# Side-chain replacements in a nanobody against a DUF2750 protein

The surface that this nanobody covered on its target, a DUF2750 domain-containing protein from Bacillota, centered on short strands and their adjoining loops. It offered exposed hydrophobic side chains and backbone groups available for hydrogen bonding, flanked by an acidic loop and the end of a helix.

Target sequence: MINKELEAVIKLPANKRYEYFIKKVVDFEEVWGLYHDGWAISQDDTGKMLMPFWPKKEFAELCSIEEWSDYTPKSIDLDEFINDWLPGIKKDGYKLSIFWNNNDSAVLEVDTLLRDLETELEKY

Starting nanobody: QVQLQESGGGLVQPGGSLRLSCAASGFTFSDYYMYWVRQAPGEGREWVSVINQEGEPLYYADSVKGRFTIARDNVKNTLYLLMDSLKSDDTAVYYCAAFTASKNGKAGKMHWGQGTQVTVSS

Backbone model:
Amino acid sequence: MINKELEAVIKLPANKRYEYFIKKVVDFEEVWGLYHDGWAISQDDTGKMLMPFWPKKEFAELCSIEEWSDYTPKSIDLDEFINDWLPGIKKDGYKLSIFWNNNDSAVLEVDTLLRDLETELEKY
Amino acid sequence: QVQLQESGGGLVQPGGSLRLSCAASGFTFSDYYMYWVRQAPGEGREWVSVINQEGEPLYYADSVKGRFTIARDNVKNTLYLLMDSLKSDDTAVYYCAAFTASKNGKAGKMHWGQGTQVTVSS
Repeated sequence: MINKELEAVIKLPANKRYEYFIKKVVDFEEVWGLYHDGWAISQDDTGKMLMPFWPKKEFAELCSIEEWSDYTPKSIDLDEFINDWLPGIKKDGYKLSIFWNNNDSAVLEVDTLLRDLETELEKY
Repeated sequence: QVQLQESGGGLVQPGGSLRLSCAASGFTFSDYYMYWVRQAPGEGREWVSVINQEGEPLYYADSVKGRFTIARDNVKNTLYLLMDSLKSDDTAVYYCAAFTASKNGKAGKMHWGQGTQVTVSS
């Protein structure tokens, strides 16, 4: 069942979920966020603001709990993500939360994600 | 229902000082992280500072360290930004923002004020 495979991936360490994110986002050419009258945001332990993203709808939907219970998954085309979203996120001073699993995520700068996506895209 | 209203902006000469205030209502102020954020024309947002629920500053942008002080009064439900040694690069609209209590990247929503203009010019 898809849920059993998804449960295995969601339990991986954050660095392995980040690798999964890079591969799946490039393969399927879409990125997922959570949306309800605006895009979801979160915060790290030092008060820095983060924008969360997921590789698949199902993983984002698993996080629509508690403060995000009214949020629903919404996709972004990969080209739009790279060319419009990432530059805007950087300009607005946000960091990224990649593949939050209700416990942790990979937290990184926009330029790091952009480099890793471009490197993965060179394989195709 | 969440309301944030900034005040204290204006025109000031380089080297001058200003105190910004943000009056909060419609929520339990002491449960929230509070932010000052600024935006100059044609530029992105700069996260100036954040203060936790207990009134401990957690972060200052490098551009303002040593010149700006964030503070809060949980009795008066008011956030402050004390701005000293102002320079032209500080010219911007300054926004007060409130974030629901955050724990290790927990989900939340940012509530924004209307902004107050600070202009540093001779």

All structures and changes in binding were computed from modelled interfaces, not measured. Residues are numbered sequentially along each chain, without an antibody numbering scheme.

In the starting complex, the binder's CDR1 lay against target Q43, G47 and M49, and CDR2 met target T46 and K48. Framework residues R45 and W47 reached the target's K91 to Y94 stretch, while CDR3 covered target I41 and extended toward the acidic loop carrying E66, E67 and D70. Each variant was made from, and compared with, the best design so far, called the parent. Replacements always refer to the binder.

## 1. K109→G

K109, in CDR3, only grazed target Y71. With glycine there, predicted binding was weaker, and the starting design remained the parent. The variant could not be placed reliably on the target. So slight a contact explains little, but losing a positive charge near the acidic loop may have mattered.

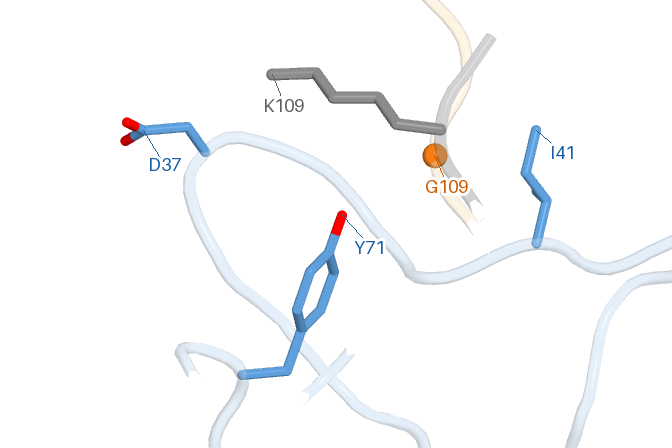
K109→G, with the old residue in gray, the new one in orange, and target D37, I41 and Y71 in blue. Only one of the repeated predictions is pictured each time, with dashes for its possible hydrogen bonds; only those that persist from model to model count as bonds in the text.

## 2. T100→K

T100, also in CDR3, made marginal contact with target E67. The lysine variant was predicted to bind more tightly and became the parent. K100 itself still only brushed E67, but binder K109 gained a salt bridge with target D70. The benefit may have come from a small adjustment of CDR3, or from added positive charge near acidic side chains, since opposite charges attract without touching.

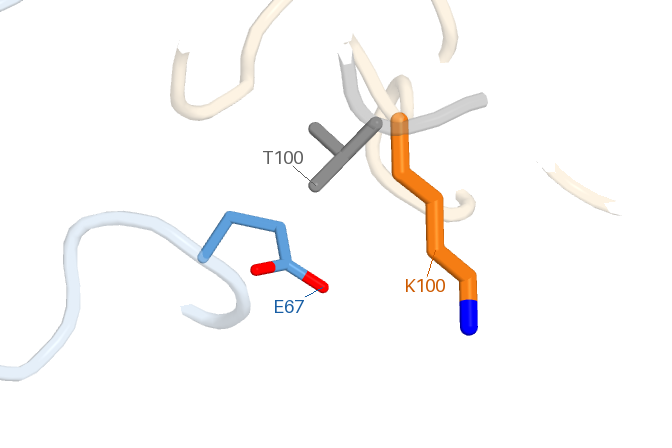
T100→K beside target E67.

## 3. K106→L and A107→W

In CDR3, K106 lay against target Q43, paired with it backbone to backbone and formed a salt bridge with target D45. A107 rested on target W68. Predicted binding was far weaker after the double replacement, and the parent was kept. No dependable pose emerged. Tryptophan may have been too large for the alanine's space, though its effect cannot be separated from the loss of the lysine.

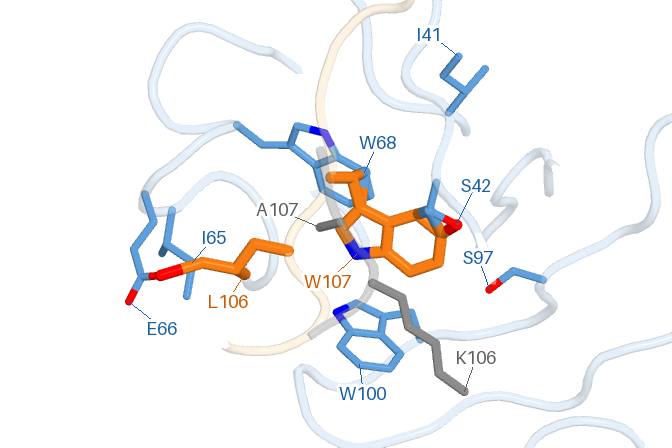
K106→L and A107→W among target residues including I41, S42, W68 and W100.

## 4. Y59→D and S102→I

Y59 in CDR2 leaned on target K48, and S102 in CDR3 on target E66. This variant was predicted to bind much more weakly and was dropped. Its geometry was uncertain. Aspartate might seem a natural partner for lysine, but it lacks the broad ring that can cover a lysine's hydrocarbon stem. Isoleucine beside a charged loop could equally have been responsible.

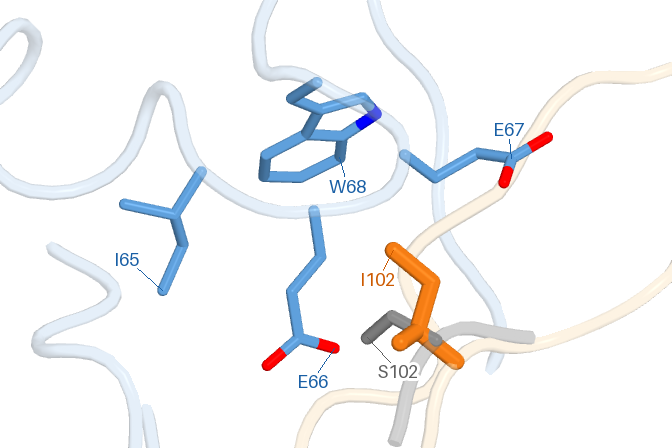
S102→I near target I65, E66, E67 and W68.

## 5. K100→V and N104→H

K100 lightly touched target E67, while the backbone of N104, further along CDR3, hydrogen-bonded to target E66. Together the replacements gave weaker predicted binding, and neither was retained. There was no trustworthy structure to inspect. Valine removed the lysine that had helped in variant 2, a plausible cost, although the histidine may also have contributed.

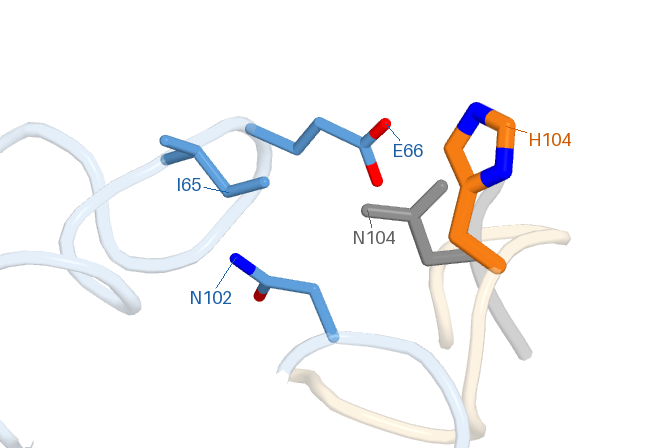
N104→H with target I65, E66 and N102.

## 6. Y35→R

Y35 in CDR1 hydrogen-bonded to target Q43 and the backbone of target G47, and it nestled against G47 and M49. Arginine made predicted binding far weaker, so the parent stood. The new contacts could not be assigned with confidence. Arginine can donate hydrogen bonds, but its flexible, charged chain probably could not reproduce a hydroxyl held in place by a flat ring.

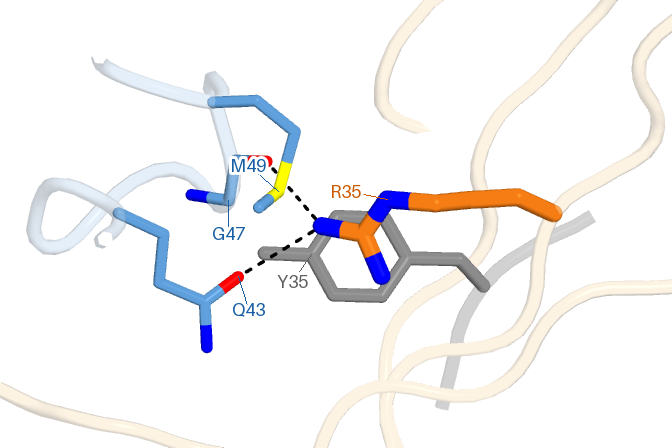
Y35→R facing target Q43, G47 and M49.

## 7. K109→R

In the parent, K109 formed a salt bridge with target D70 and lay along target E67 and Y71. Predicted binding was stronger with arginine, and this variant became the parent, carrying K100 and R109.

R109 kept the salt bridge and the contact with Y71 while adding a hydrogen bond to the backbone of E67. Binder G108 also regained a backbone hydrogen bond with target I41 that had been present at the start. Arginine spreads its charge over a broad group with several donors, which likely let it engage a carboxylate and a backbone carbonyl together.

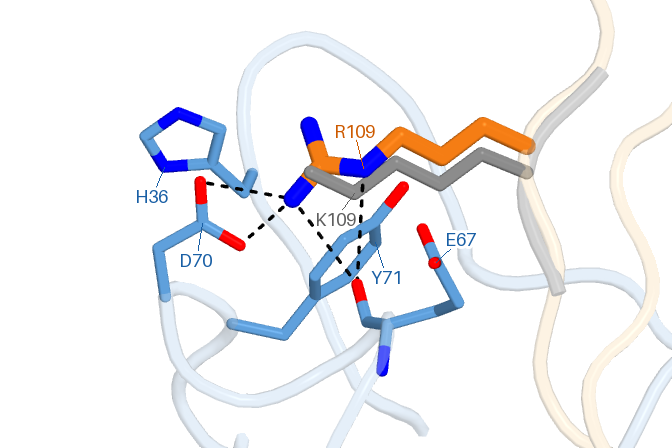
K109→R with target H36, E67, D70 and Y71.

## 8. M110→F

M110, late in CDR3, sat against the hydrophobic target residues I41 and M49. The phenylalanine variant was predicted to bind far more weakly and was set aside. It yielded no reliable pose. Both side chains are nonpolar, so shape was the likelier difficulty: methionine can bend into a space that a rigid ring may not fit.

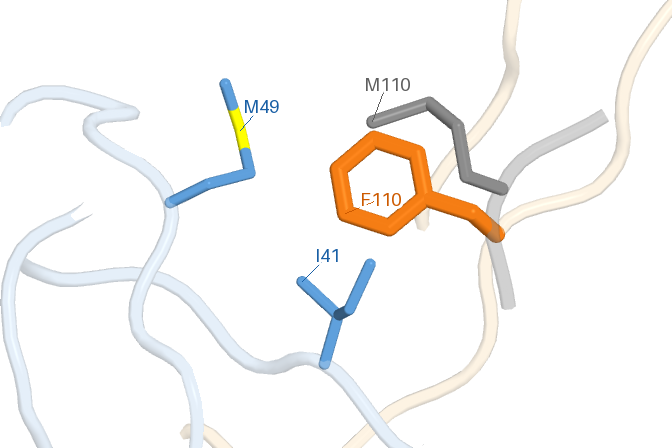
M110→F beside target I41 and M49.

## 9. K106→Y

In the current parent, K106 rested against target W100. Tyrosine led to weaker predicted binding, and the lysine stayed. Y106 touched target S42, S97 and W100, hydrogen-bonded to S97 and paired with the backbone of target Q43. However, the backbone bond between binder G108 and target I41 disappeared. Accommodating the ring may have shifted CDR3 at a cost that the new contacts did not repay.

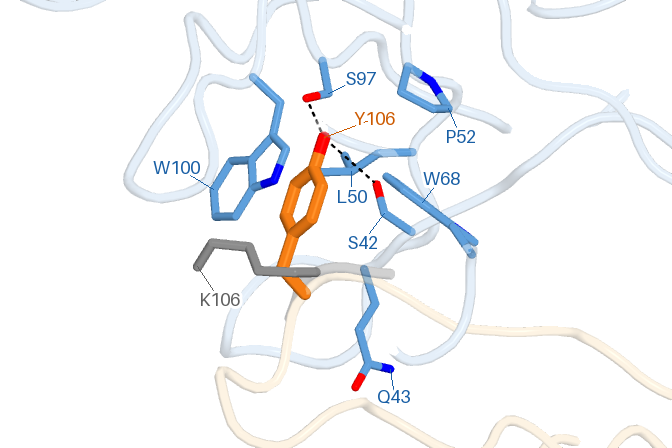
K106→Y among target residues including S42, Q43, S97 and W100.

## 10. Y35→L

Y35 combined hydrogen bonds to target Q43 and G47 with packing against target M49. With leucine in its place, predicted binding was much weaker, and the parent was unchanged. The complex could not be modelled confidently. Since neither arginine nor leucine substituted for tyrosine, the site probably depended on having both the ring and its polar tip.

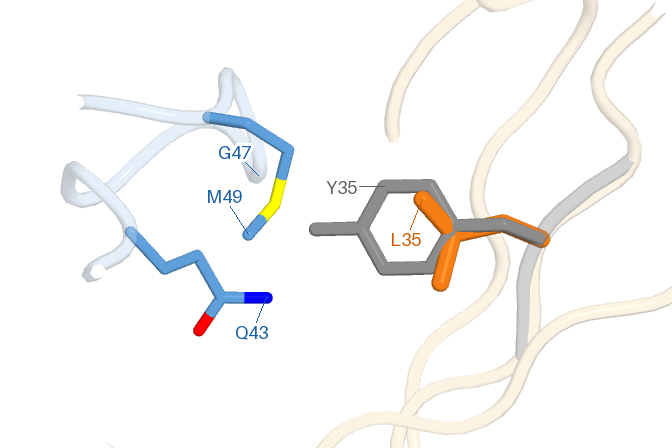
Y35→L laid onto the parent's pose, with target Q43, G47 and M49.

## 11. Y33→R and K106→Y

Y33 in CDR1 lay on target Q43, and K106 on target W100. The variant was predicted to bind more weakly and was not carried forward.

R33 stayed against Q43 and hydrogen-bonded to it and to the backbone of target D44 and D45. Y106 contacted target S42, L50, S97 and W100, with hydrogen bonds to target S97 and S105. Elsewhere, binder R45 lost its hydrogen bond to target Y94, and binder G108 again lost its bond to target I41. The resemblance to variant 9 suggests the same displacement of CDR3, leaving the effect of R33 unclear.

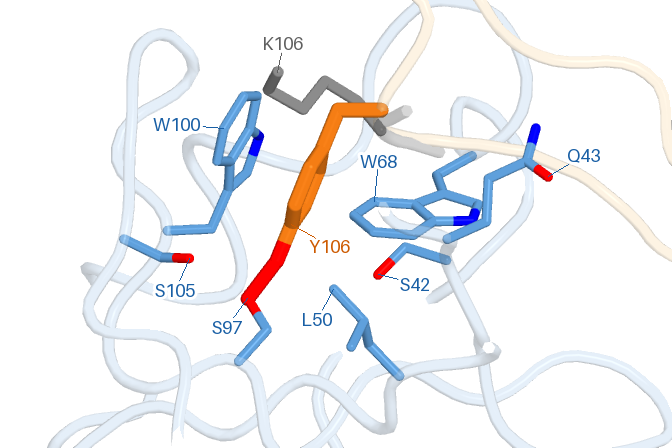
K106→Y with target residues including L50, S97, W100 and S105.

## 12. Y33→R and R109→E

Y33 contacted target Q43, while R109 engaged target D70, Y71 and the backbone of E67. Predicted binding became far weaker, and both replacements were discarded. Although no credible pose was obtained, glutamate would be expected to repel D70 and could not donate the bond to E67. A contribution from R33 cannot be excluded.

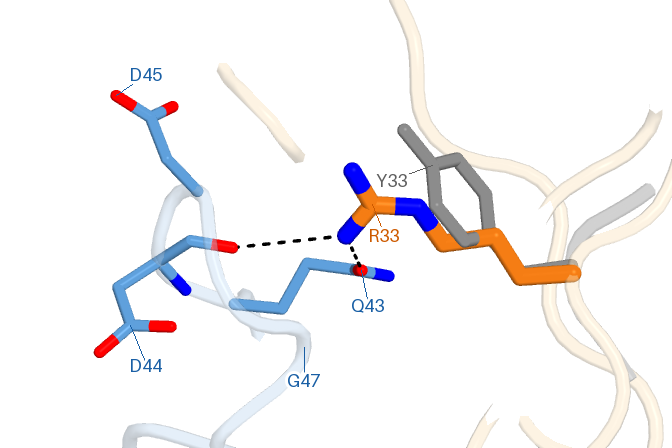
Y33→R near target Q43, D44, D45 and G47.

## 13. A101→T

A101 in CDR3 scarcely reached target Q43. Predicted binding was essentially unchanged with threonine, so the parent kept its alanine. T101 made only glancing contact with target Q43 and E67. The position appeared to have room for a slightly larger side chain but little to offer it.

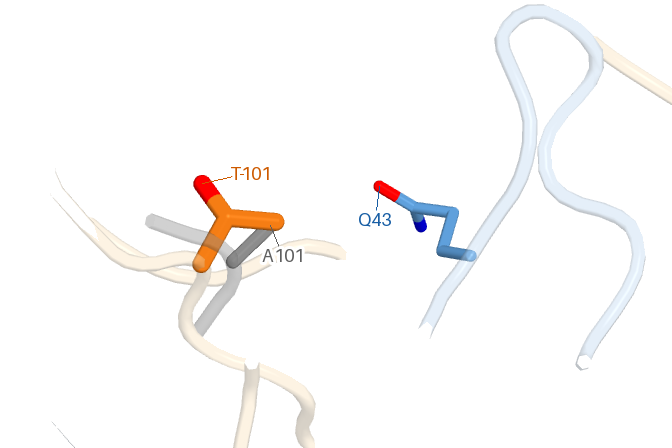
A101→T beside target Q43.

## 14. G108→F

G108 used its backbone to hydrogen-bond with target W68 and the backbone of target I41. The phenylalanine variant was predicted to bind much more weakly and went no further. Its placement was unresolved. Glycine lets a chain approach closely and adopt angles that other residues disfavor, so a bulky side chain may have disrupted these bonds.

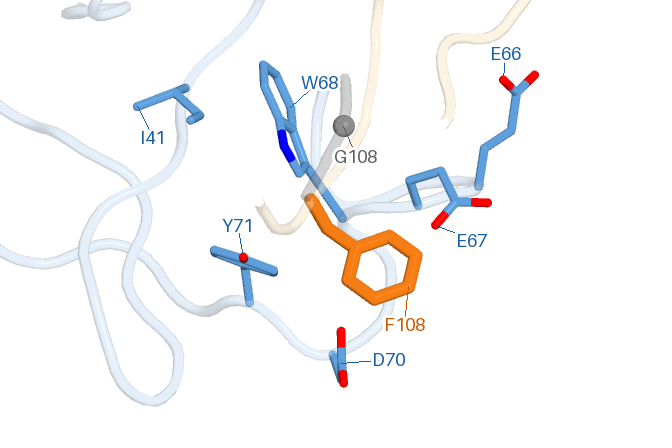
G108→F laid onto the parent's pose, with target residues including I41, W68 and Y71.

## 15. G108→R and R109→Y

G108 bonded to target I41 and W68, and its neighbor R109 to target E67 and D70. Replacing both gave weaker predicted binding, and the parent was retained.

R108 took over the former role of R109, meeting target D70, Y71 and the backbone of E67, while Y109 only skimmed target I41. Binder S102 gained a hydrogen bond and packing with E67, but binder A107 left target W68. Binder R45 exchanged its bonds to target D92 and Y94 for a backbone bond to target K91. CDR3 apparently rearranged to keep an arginine at the acidic site, sacrificing the glycine's backbone contacts.

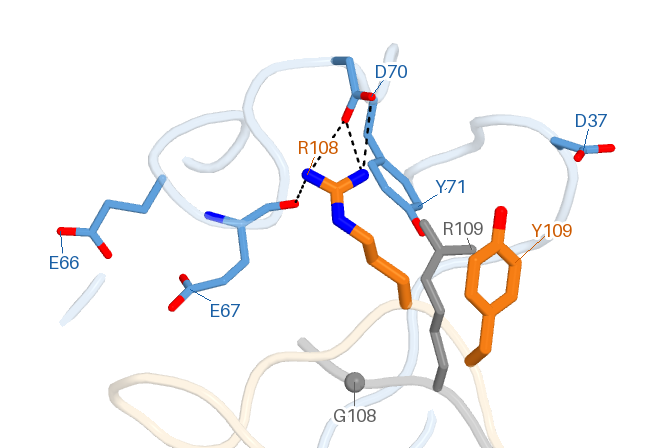
G108→R and R109→Y, with the parent laid onto the new pose, near target D37, E66, E67, D70 and Y71.

## 16. M110→Y

M110 made nonpolar contact with target I41 and M49. Predicted binding was far weaker with tyrosine, which was not adopted. No pose was secure enough to interpret, but the agreement with phenylalanine strengthened the inference that an aromatic ring fitted poorly here.

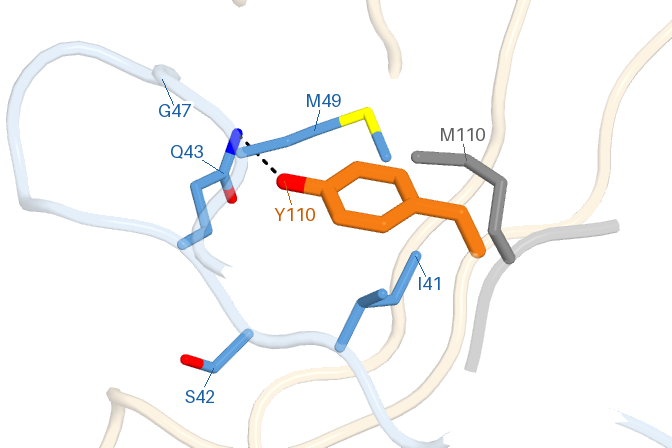
M110→Y with target I41, S42, Q43, G47 and M49.

## 17. S102→D and M110→L

S102 lay just within reach of target E66 and E67, and M110 touched target I41 and M49. This variant was predicted to bind more tightly and became the parent, adding D102 and L110 to K100 and R109.

L110 kept only the contact with I41, and D102 settled against E66 despite their like charges. These contacts alone do not explain the gain. Nearby, however, binder K103 came to rest on E66, and the backbone of binder G105 gained a hydrogen bond to target Q43. CDR3 may have seated better as a whole, but neither replacement was tested alone, so neither can take the credit.

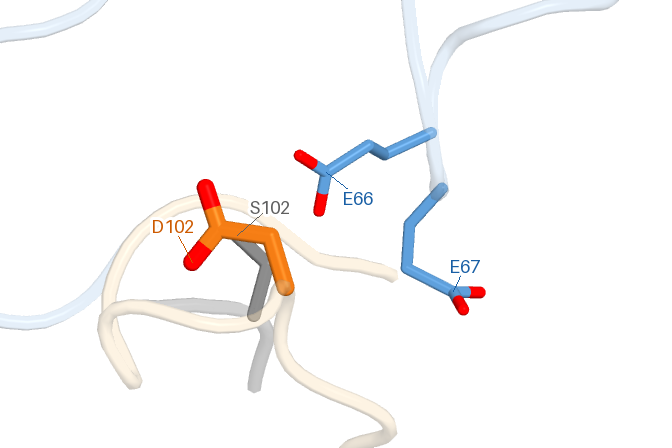
S102→D beside target E66 and E67.

## 18. L110→D

L110 lay against target I41. With aspartate, the nanobody was predicted to bind far more weakly, and leucine was kept. The variant had no well-defined pose. Aspartate resembles leucine in outline, so the likely penalty was drawing a charged group out of water and onto a hydrophobic surface.

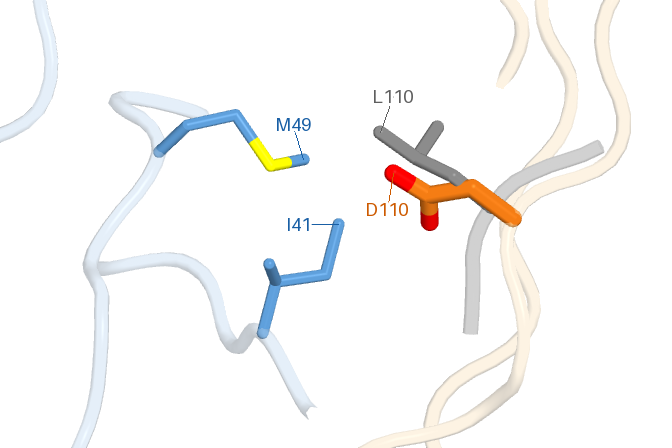
L110→D laid onto the parent's pose, with target I41 and M49.

## The resulting design and what the target favors

The best design overall was variant 17, carrying T100→K, S102→D, K109→R and M110→L, all in CDR3. Its predicted binding was far stronger than that of the starting nanobody, and its interface was modelled with moderate confidence.

Final nanobody: QVQLQESGGGLVQPGGSLRLSCAASGFTFSDYYMYWVRQAPGEGREWVSVINQEGEPLYYADSVKGRFTIARDNVKNTLYLLMDSLKSDDTAVYYCAAFKADKNGKAGRLHWGQGTQVTVSS

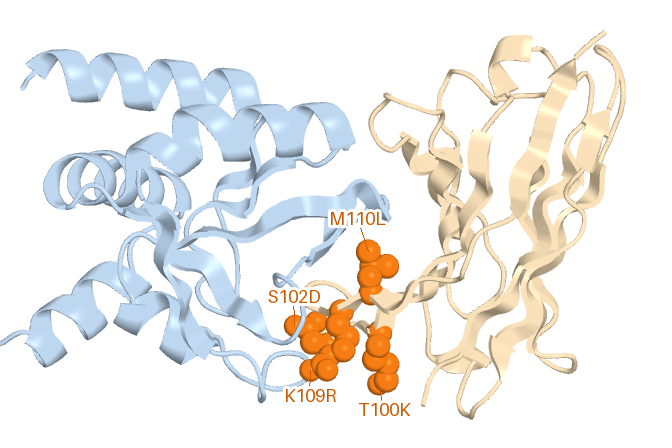
The whole final complex, with the target in pale blue, the binder in pale orange and the side chains that differ from the start as orange spheres.

At the center of the site, the predictions favored tyrosine at binder position 35, combining packing with hydrogen bonds to target Q43 and G47. Position 110 suited a nonaromatic hydrophobic residue, leucine or methionine, against target I41. Binder F99, W47 and R45 also carried the modelled interface but were never varied, while Y33 and Y59 were changed only alongside other residues.

Along the acidic loop, the predictions favored lysine at binder position 100 and arginine at 109, the latter pairing with target D70. Charge was not a universal guide, since the best design also placed D102 beside target E66. Binder K106, A107 and G108 were best left in place, where they appeared to hold the CDR3 backbone close to target Q43, I41 and W68.

The predictions argued against replacing binder Y35, putting an aromatic ring or a negative charge at 110, removing the positive charge at 109, or adding bulk at 108. New side-chain contacts were a poor trade when they came with the loss of the backbone bond between binder G108 and target I41.